The starting design is a helical minibinder of 90 residues, set against the sporulation protein YqfC from Clostridium, or possibly one domain of it.

Target sequence: MESKIDKVKEGLAEKLDLPRDIVLNIPKIVITGDNEIIIENHKGIISFDSSEIKINSKVGTITLDGVNLEILFIGGNTITISGKFKSLIYEGL

Starting design: GITKEEIKELLLEAFNALMEIMNKNPKYRTPESIKTINLLIKVSSALPEDIEEAIKLKEKAIKAGKEAGLPEELIKELEEILEALKEKKQ

Predicted complex (target, then binder):
Amino acid sequence: MESKIDKVKEGLAEKLDLPRDIVLNIPKIVITGDNEIIIENHKGIISFDSSEIKINSKVGTITLDGVNLEILFIGGNTITISGKFKSLIYEGL
Amino acid sequence: GITKEEIKELLLEAFNALMEIMNKNPKYRTPESIKTINLLIKVSSALPEDIEEAIKLKEKAIKAGKEAGLPEELIKELEEILEALKEKKQ
Repeated sequence: MESKIDKVKEGLAEKLDLPRDIVLNIPKIVITGDNEIIIENHKGIISFDSSEIKINSKVGTITLDGVNLEILFIGGNTITISGKFKSLIYEGL
Repeated sequence: GITKEEIKELLLEAFNALMEIMNKNPKYRTPESIKTINLLIKVSSALPEDIEEAIKLKEKAIKAGKEAGLPEELIKELEEILEALKEKKQ
């Protein structure tokens, strides 16, 4: 017999449609100095060149401007970018 | 004929296919695959103004992709983009 608490927790999750970390795909951005950015949970690349990379995400387009932009690592929906960064902007939907 | 914008769209498609392969399959997370990715970025950067440099960089990207052991379907796509670049030069 299921506990009363377990049934309440299951019902609340469904009623509230509580997001899970992976289901939300909320981007996590870690910037180290002005020369390394790690972006987790991105939804792919919209455009790229050595001065500008546009990354799709659940919260909008992330636009990274800089010089000598290069990819250091790709894996697990994570991308690590190096270069000299000028700006990182969240652009509208 | 094919436009420079259409070539950029094909480059983006190839880039995202390679990223997906690397995201999903650790065997493709190699220095040669990273070199291929970064060479594709340089092709995109060169294409608007220096098509001869874009061609040279694309040839290097294909060589790096073959060294990385990328799927033949992706290599063929990269080679088709190279032929489109050479057509545009002429």

The binder lays its first two helices across two stretches of the target made of strands and loops. On binder helix 1, L12, F15 and M19 cover a hydrophobic patch formed by target I45, I46 and F48, while binder N16 hydrogen-bonds to the backbone of target I45. Further along, binder M22, N23 and R29 meet the target around I74 and G75. On binder helix 2, I34, I37, N38 and I41 run along target F73, I74, I71 and F48, and binder S44 and S45 hydrogen-bond to the target backbone at F48 and S50. All structures and effects on binding described here are a prediction model's estimates, presumably sensible but not measured.

The first design carries N23→Q/I34→W, and its predicted affinity is far lower than that of the start. Binder N23 had bonded to the backbone of target G75 and N77, and binder I34 had rested on target F73. With a longer amide and a bulky indole in their places, the binder has no reliable placement. Either edit could be responsible, and neither is kept.

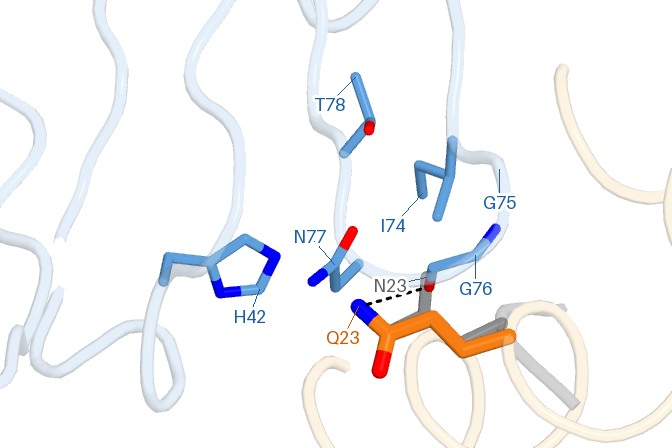
N23→Q beside target G75, G76 and N77, with the old side chain in gray, the new one in orange and target residues in blue. In every panel, a dashed line is a polar contact in that particular model; the text follows the consensus of the predictions, so the two can differ.

With R29→K/E83→K, predicted binding is reduced. Binder R29, in the loop after helix 1, had lain against target G75, whereas binder E83, on helix 4, had no lasting contact. The new complex is uncertain. Lysine may be a poor substitute for a flat guanidinium group against glycine, but the charge reversal could also matter.

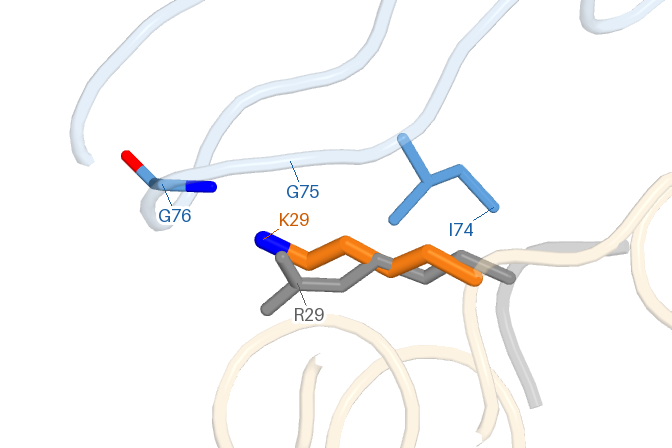
R29→K near target I74, G75 and G76.

The pair N23→D/L74→A ranks better than the start. Binder D23 retains the hydrogen bonds to the backbone of target G75 and N77 and also reaches G76, while binder I34 gains contact with target I71. A carboxylate is well suited to accepting bonds from the backbone NH groups of a loop. Binder position 74, on helix 4, has no steady target contact before or after, although an indirect contribution cannot be excluded. Both edits are carried forward.

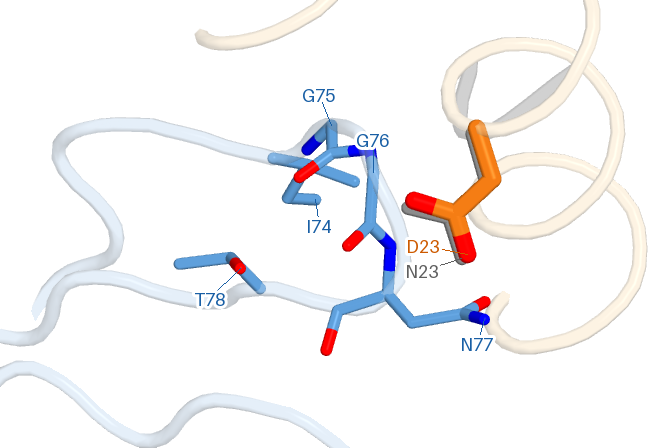
N23→D and the target segment from I74 to T78.

Under L40→A/S44→L, the modelled interface deteriorates sharply. Both positions lie on binder helix 2 facing target F48: L40 had only grazed it, while S44 had touched it and bonded to its backbone. Leucine cannot make that bond and may be too large for the space, but with paired edits and no trustworthy pose, the cause remains open.

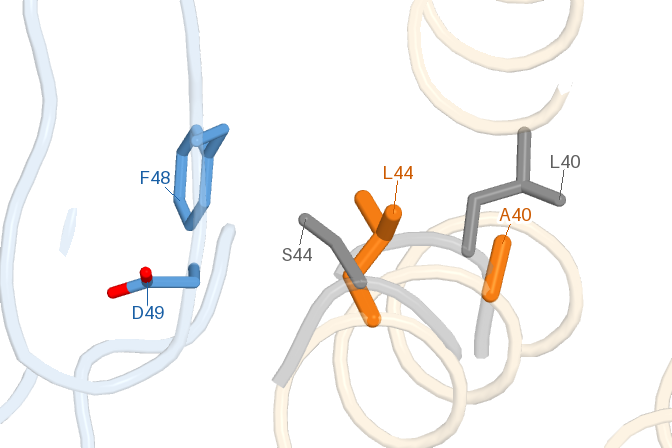
L40→A/S44→L opposite target F48 and D49.

The single edit F15→I lowers predicted affinity. Binder F15 had spanned target I45 and F48, and isoleucine holds on to neither. Other contacts go too, including binder L12 with target F48 and binder I37 with target I71. The shorter, branched side chain probably lacks the reach needed here.

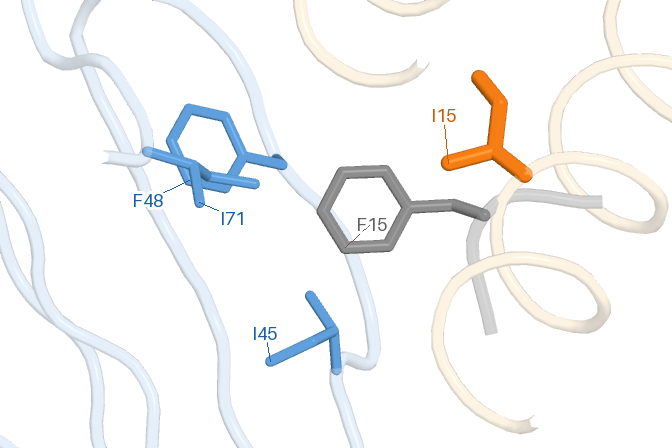
F15→I among target I45, F48 and I71.

Next, S44→W/S45→N ranks far worse than the best design so far. These serines on binder helix 2 had bonded to the backbone of target F48 and S50, and without them the binder cannot be placed with confidence. The helix seems to pass too close to the target for larger side chains, though the two edits cannot be judged separately.

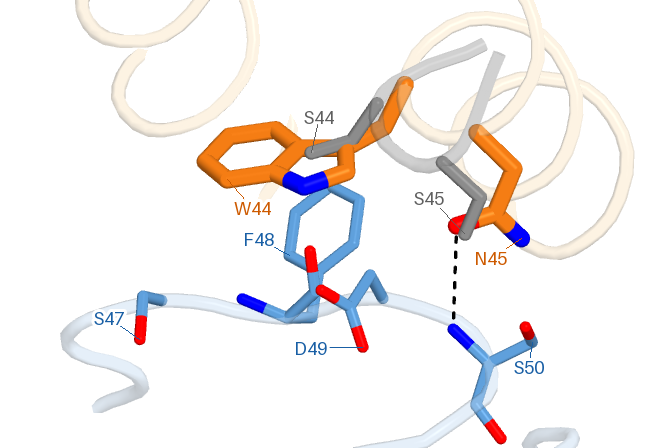
S44→W/S45→N along target S47 to S50.

Predicted binding is improved by F15→M/T30→N. Binder M15 touches target I45 and F48, just as phenylalanine did, and binder loop position 30 has no stable contact in either form. The contacts therefore do not explain the gain or show which edit provides it. They do suggest that long, flexible methionine has the reach that isoleucine lacked. Both edits join N23→D/L74→A in the best design so far.

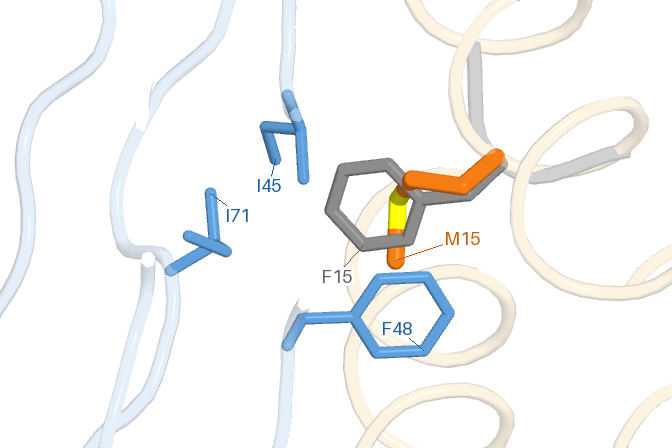
F15→M facing target I45, F48 and I71.

N16→Q is expected to hurt binding greatly. The glutamine, on binder helix 1, still bonds to the backbone of target I45 and now presses against that residue as well. Around it, however, binder L12 loses target I45 and I46, and binder M15 loses target I45, while binder M19 and D23 gain contacts further along. One extra methylene may shift the helix, preserving the hydrogen bond at the expense of nearby packing.

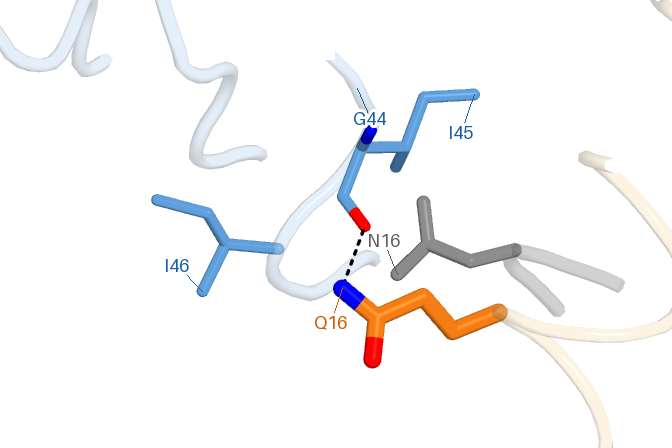
N16→Q next to target G44, I45 and I46.

For L12→I/D23→E, predicted affinity is much lower. Binder I12 touches target I46 and S47 but gives up I45 and F48. Binder E23 still bonds to the backbone of target G76 and N77, though no longer to G75. Binder M15, I37 and S44 also lose packing. The hydrophobic face appears less well seated, and either edit might have disturbed it.

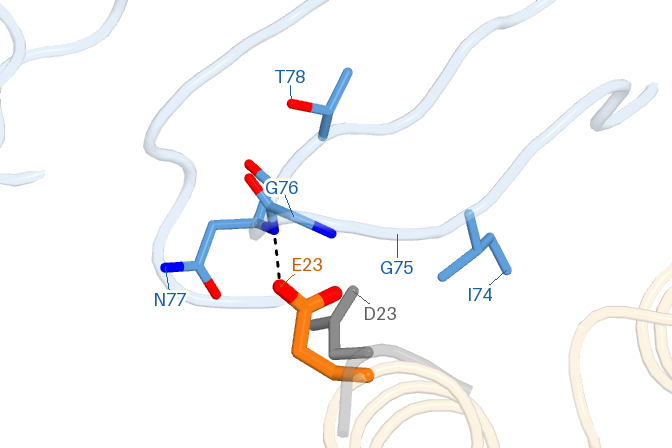
D23→E beside target G75, G76 and N77.

D23→G leaves predicted binding essentially unchanged. Glycine merely brushes target G75 and G76, and the aspartate's hydrogen bonds are gone. Those bonds may be worth little overall, perhaps because a carboxylate must shed water to form them. This is a reason for caution in crediting the earlier gain to aspartate alone. The binder keeps D23.

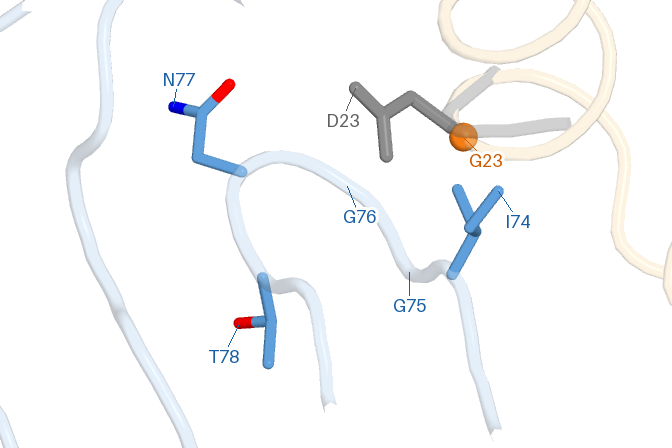
D23→G with target residues I74 to T78.

The design with R29→Y ranks far worse. Like the arginine in the best design so far, the tyrosine lies against target F73 and G75, and it adds a hydrogen bond to the backbone of target G76. Binder D23 and I34 gain contacts nearby, but binder L12 loses target I45 and I46, and binder M15 loses target I45. As with N16→Q, a closer fit at the target's glycine loop seems to come at the cost of its hydrophobic patch.

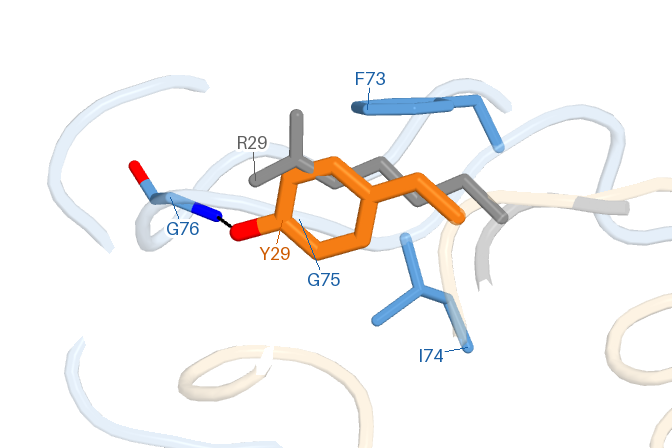
R29→Y alongside target F73, G75 and G76.

With D23→E/S44→A, predicted affinity stays about the same, and the edits are not kept. Binder E23 bonds to the backbone of target G76 and N77. Binder A44 loses the serine's hydrogen bond but sits against target F48 and D49, so small size may matter more there than the hydroxyl. Because glutamate is tolerated here, suspicion for the L12→I/D23→E result shifts toward the isoleucine, unless alanine is compensating.

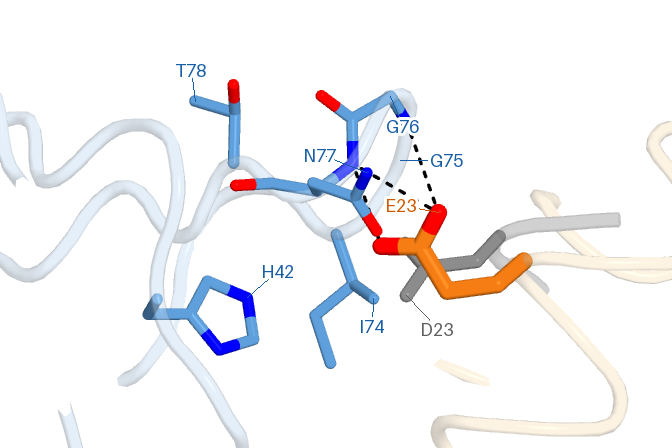
D23→E near target H42, G75, G76 and N77.

The combination D23→V/R29→K strongly reduces predicted binding. Binder D23 and R29 had both met target G75, and with both replaced no dependable pose emerges. Since glycine is tolerated at binder position 23, lost hydrogen bonds alone are an unlikely explanation. Branched valine may fit poorly, or the fault may lie with lysine, which also appeared in an earlier design that ranked worse.

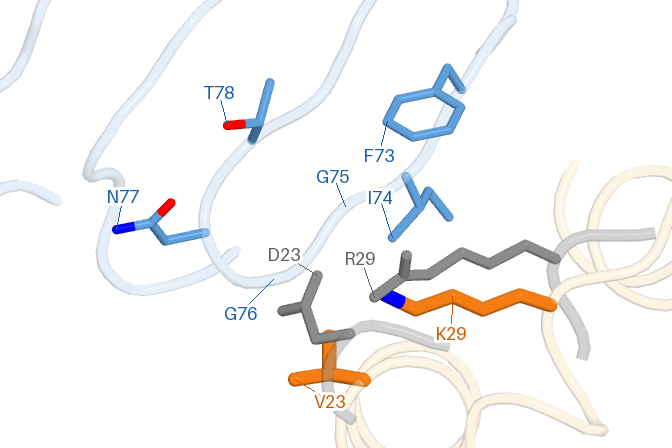
D23→V/R29→K around target F73 to T78.

N38→F makes the modelled interface deteriorate severely. Binder N38, in the middle of helix 2, had nestled against target E70 and I71 and bonded to the backbone of I71. Phenylalanine offers that backbone no polar partner and takes more room, either of which could explain why the binder's position becomes uncertain.

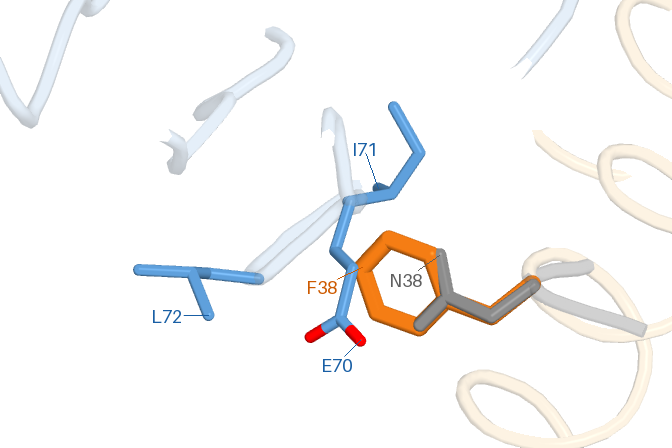
N38→F laid onto the earlier design's pose, with target E70, I71 and L72.

L12→W/N38→W gives a far lower predicted affinity. Binder L12 had fitted against target I45, I46 and F48, and binder N38 had bonded to the target strand. The variant has no convincing placement. Losing the asparagine might be enough to account for this, so the design says little about tryptophan at position 12.

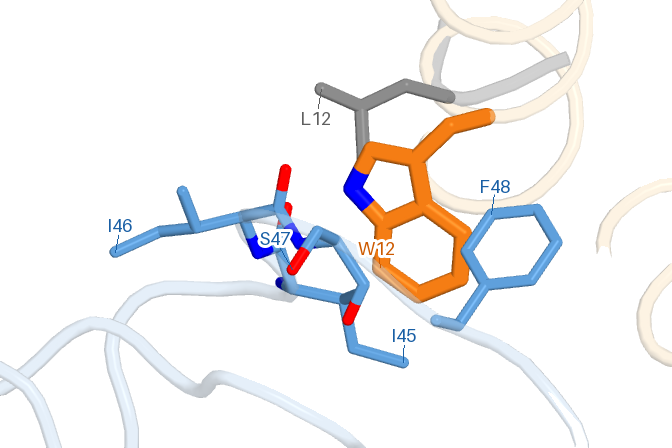
L12→W superimposed on the earlier design's pose, with target I45 to F48.

The edit N38→I also ranks far worse. Again the binder cannot be placed reliably, although isoleucine is much closer to asparagine in size than the aromatic residues are. All the replacements lack the amide that bonds to the backbone of target I71, which points to a need for that polar group.

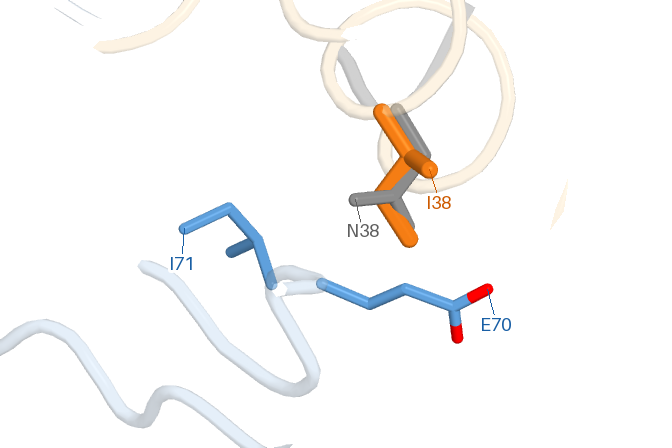
N38→I overlaid on the earlier design's pose, with target E70 and I71.

M19→E/I37→G is expected to hurt substantially. Binder M19 had covered target I45 and I74 from helix 1, and binder I37 had covered target I71 and I74 from helix 2. No clear binding mode remains. Glutamate brings a charge to a nonpolar surface, while glycine removes packing and tends to weaken a helix, so either edit is a plausible cause.

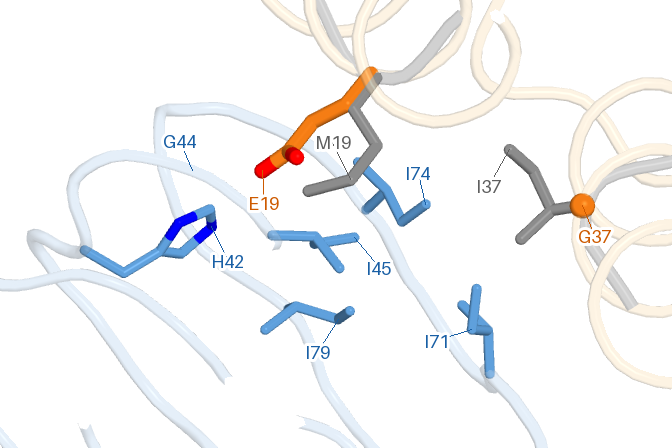
M19→E/I37→G facing target I45, I71 and I74.

With L12→V, predicted affinity is higher, and the edit is carried forward. Binder V12 keeps target I46 and F48 while releasing I45, and binder L40 now settles against target F48. The smaller side chain may let the helices close around that ring. Isoleucine shares valine's branching but lost F48 in its paired design, so size and exact fit are likelier explanations than branching.

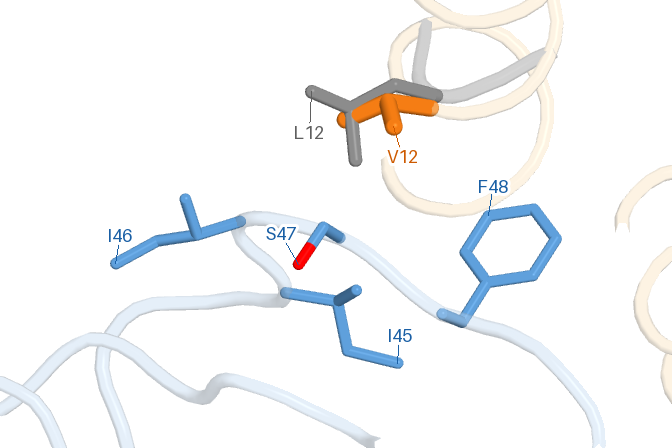
L12→V beside target I45, I46 and F48.

Predicted binding is greatly reduced by I41→N. Binder I41, on helix 2, had bridged the two target stretches by touching F48, D49 and I71. Asparagine loses target I71, and the effect spreads: binder V12 loses target I46 and F48, and binder M15 loses target F48. New contacts from binder D23 and I34 do not make up for this. A polar amide probably cannot hold this hydrophobic cluster together.

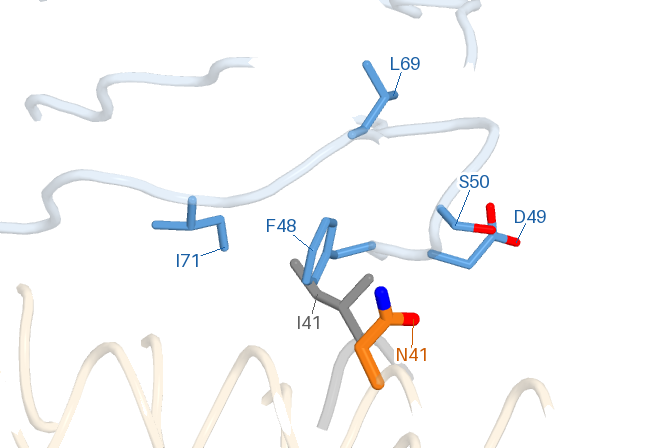
I41→N among target F48, D49 and I71.

The best design overall carries L12→V/F15→M/N23→D/T30→N/L74→A. It ranks far better than the start, and its interface is predicted with confidence.

Final design: GITKEEIKELLVEAMNALMEIMDKNPKYRNPESIKTINLLIKVSSALPEDIEEAIKLKEKAIKAGKEAGLPEEAIKELEEILEALKEKKQ

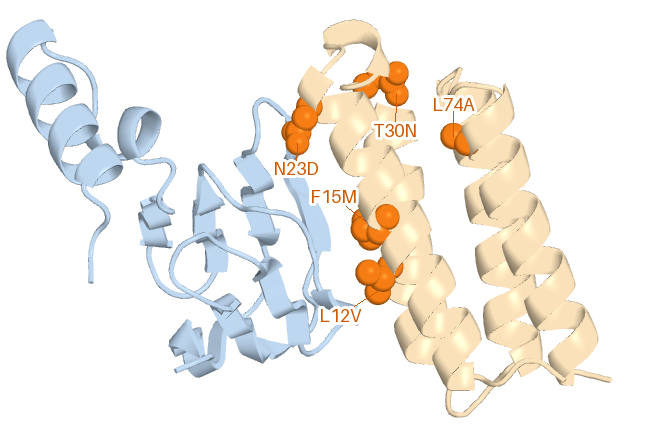
The final complex, with the target in pale blue, the binder in pale orange and the side chains that differ from the start as orange spheres.

The predictions favor a binder that covers target I45, I46, F48, I71 and I74 with a closely fitted hydrophobic face. On the binder, that means a compact valine at 12, a long nonpolar side chain such as methionine at 15, and isoleucine at 41, supported by M19, M22, I34, I37 and L40. They also favor short polar groups directed at the target backbone, especially binder N16 at target I45 and binder N38 at target I71. Binder position 44 appears best kept small, next to serine at 45. Binder position 23 is more permissive, accepting aspartate, glycine and, in one pairing, glutamate, while arginine remains the preferred residue at 29.

The changes to avoid on the binder, by these predictions, are a longer amide at 16, a hydrophobic residue at 38, a polar one at 41 and probably bulk at 44. Extra contacts at the target's G75 to N77 loop are not expected to pay when they loosen the packing around target I45, I46 and F48.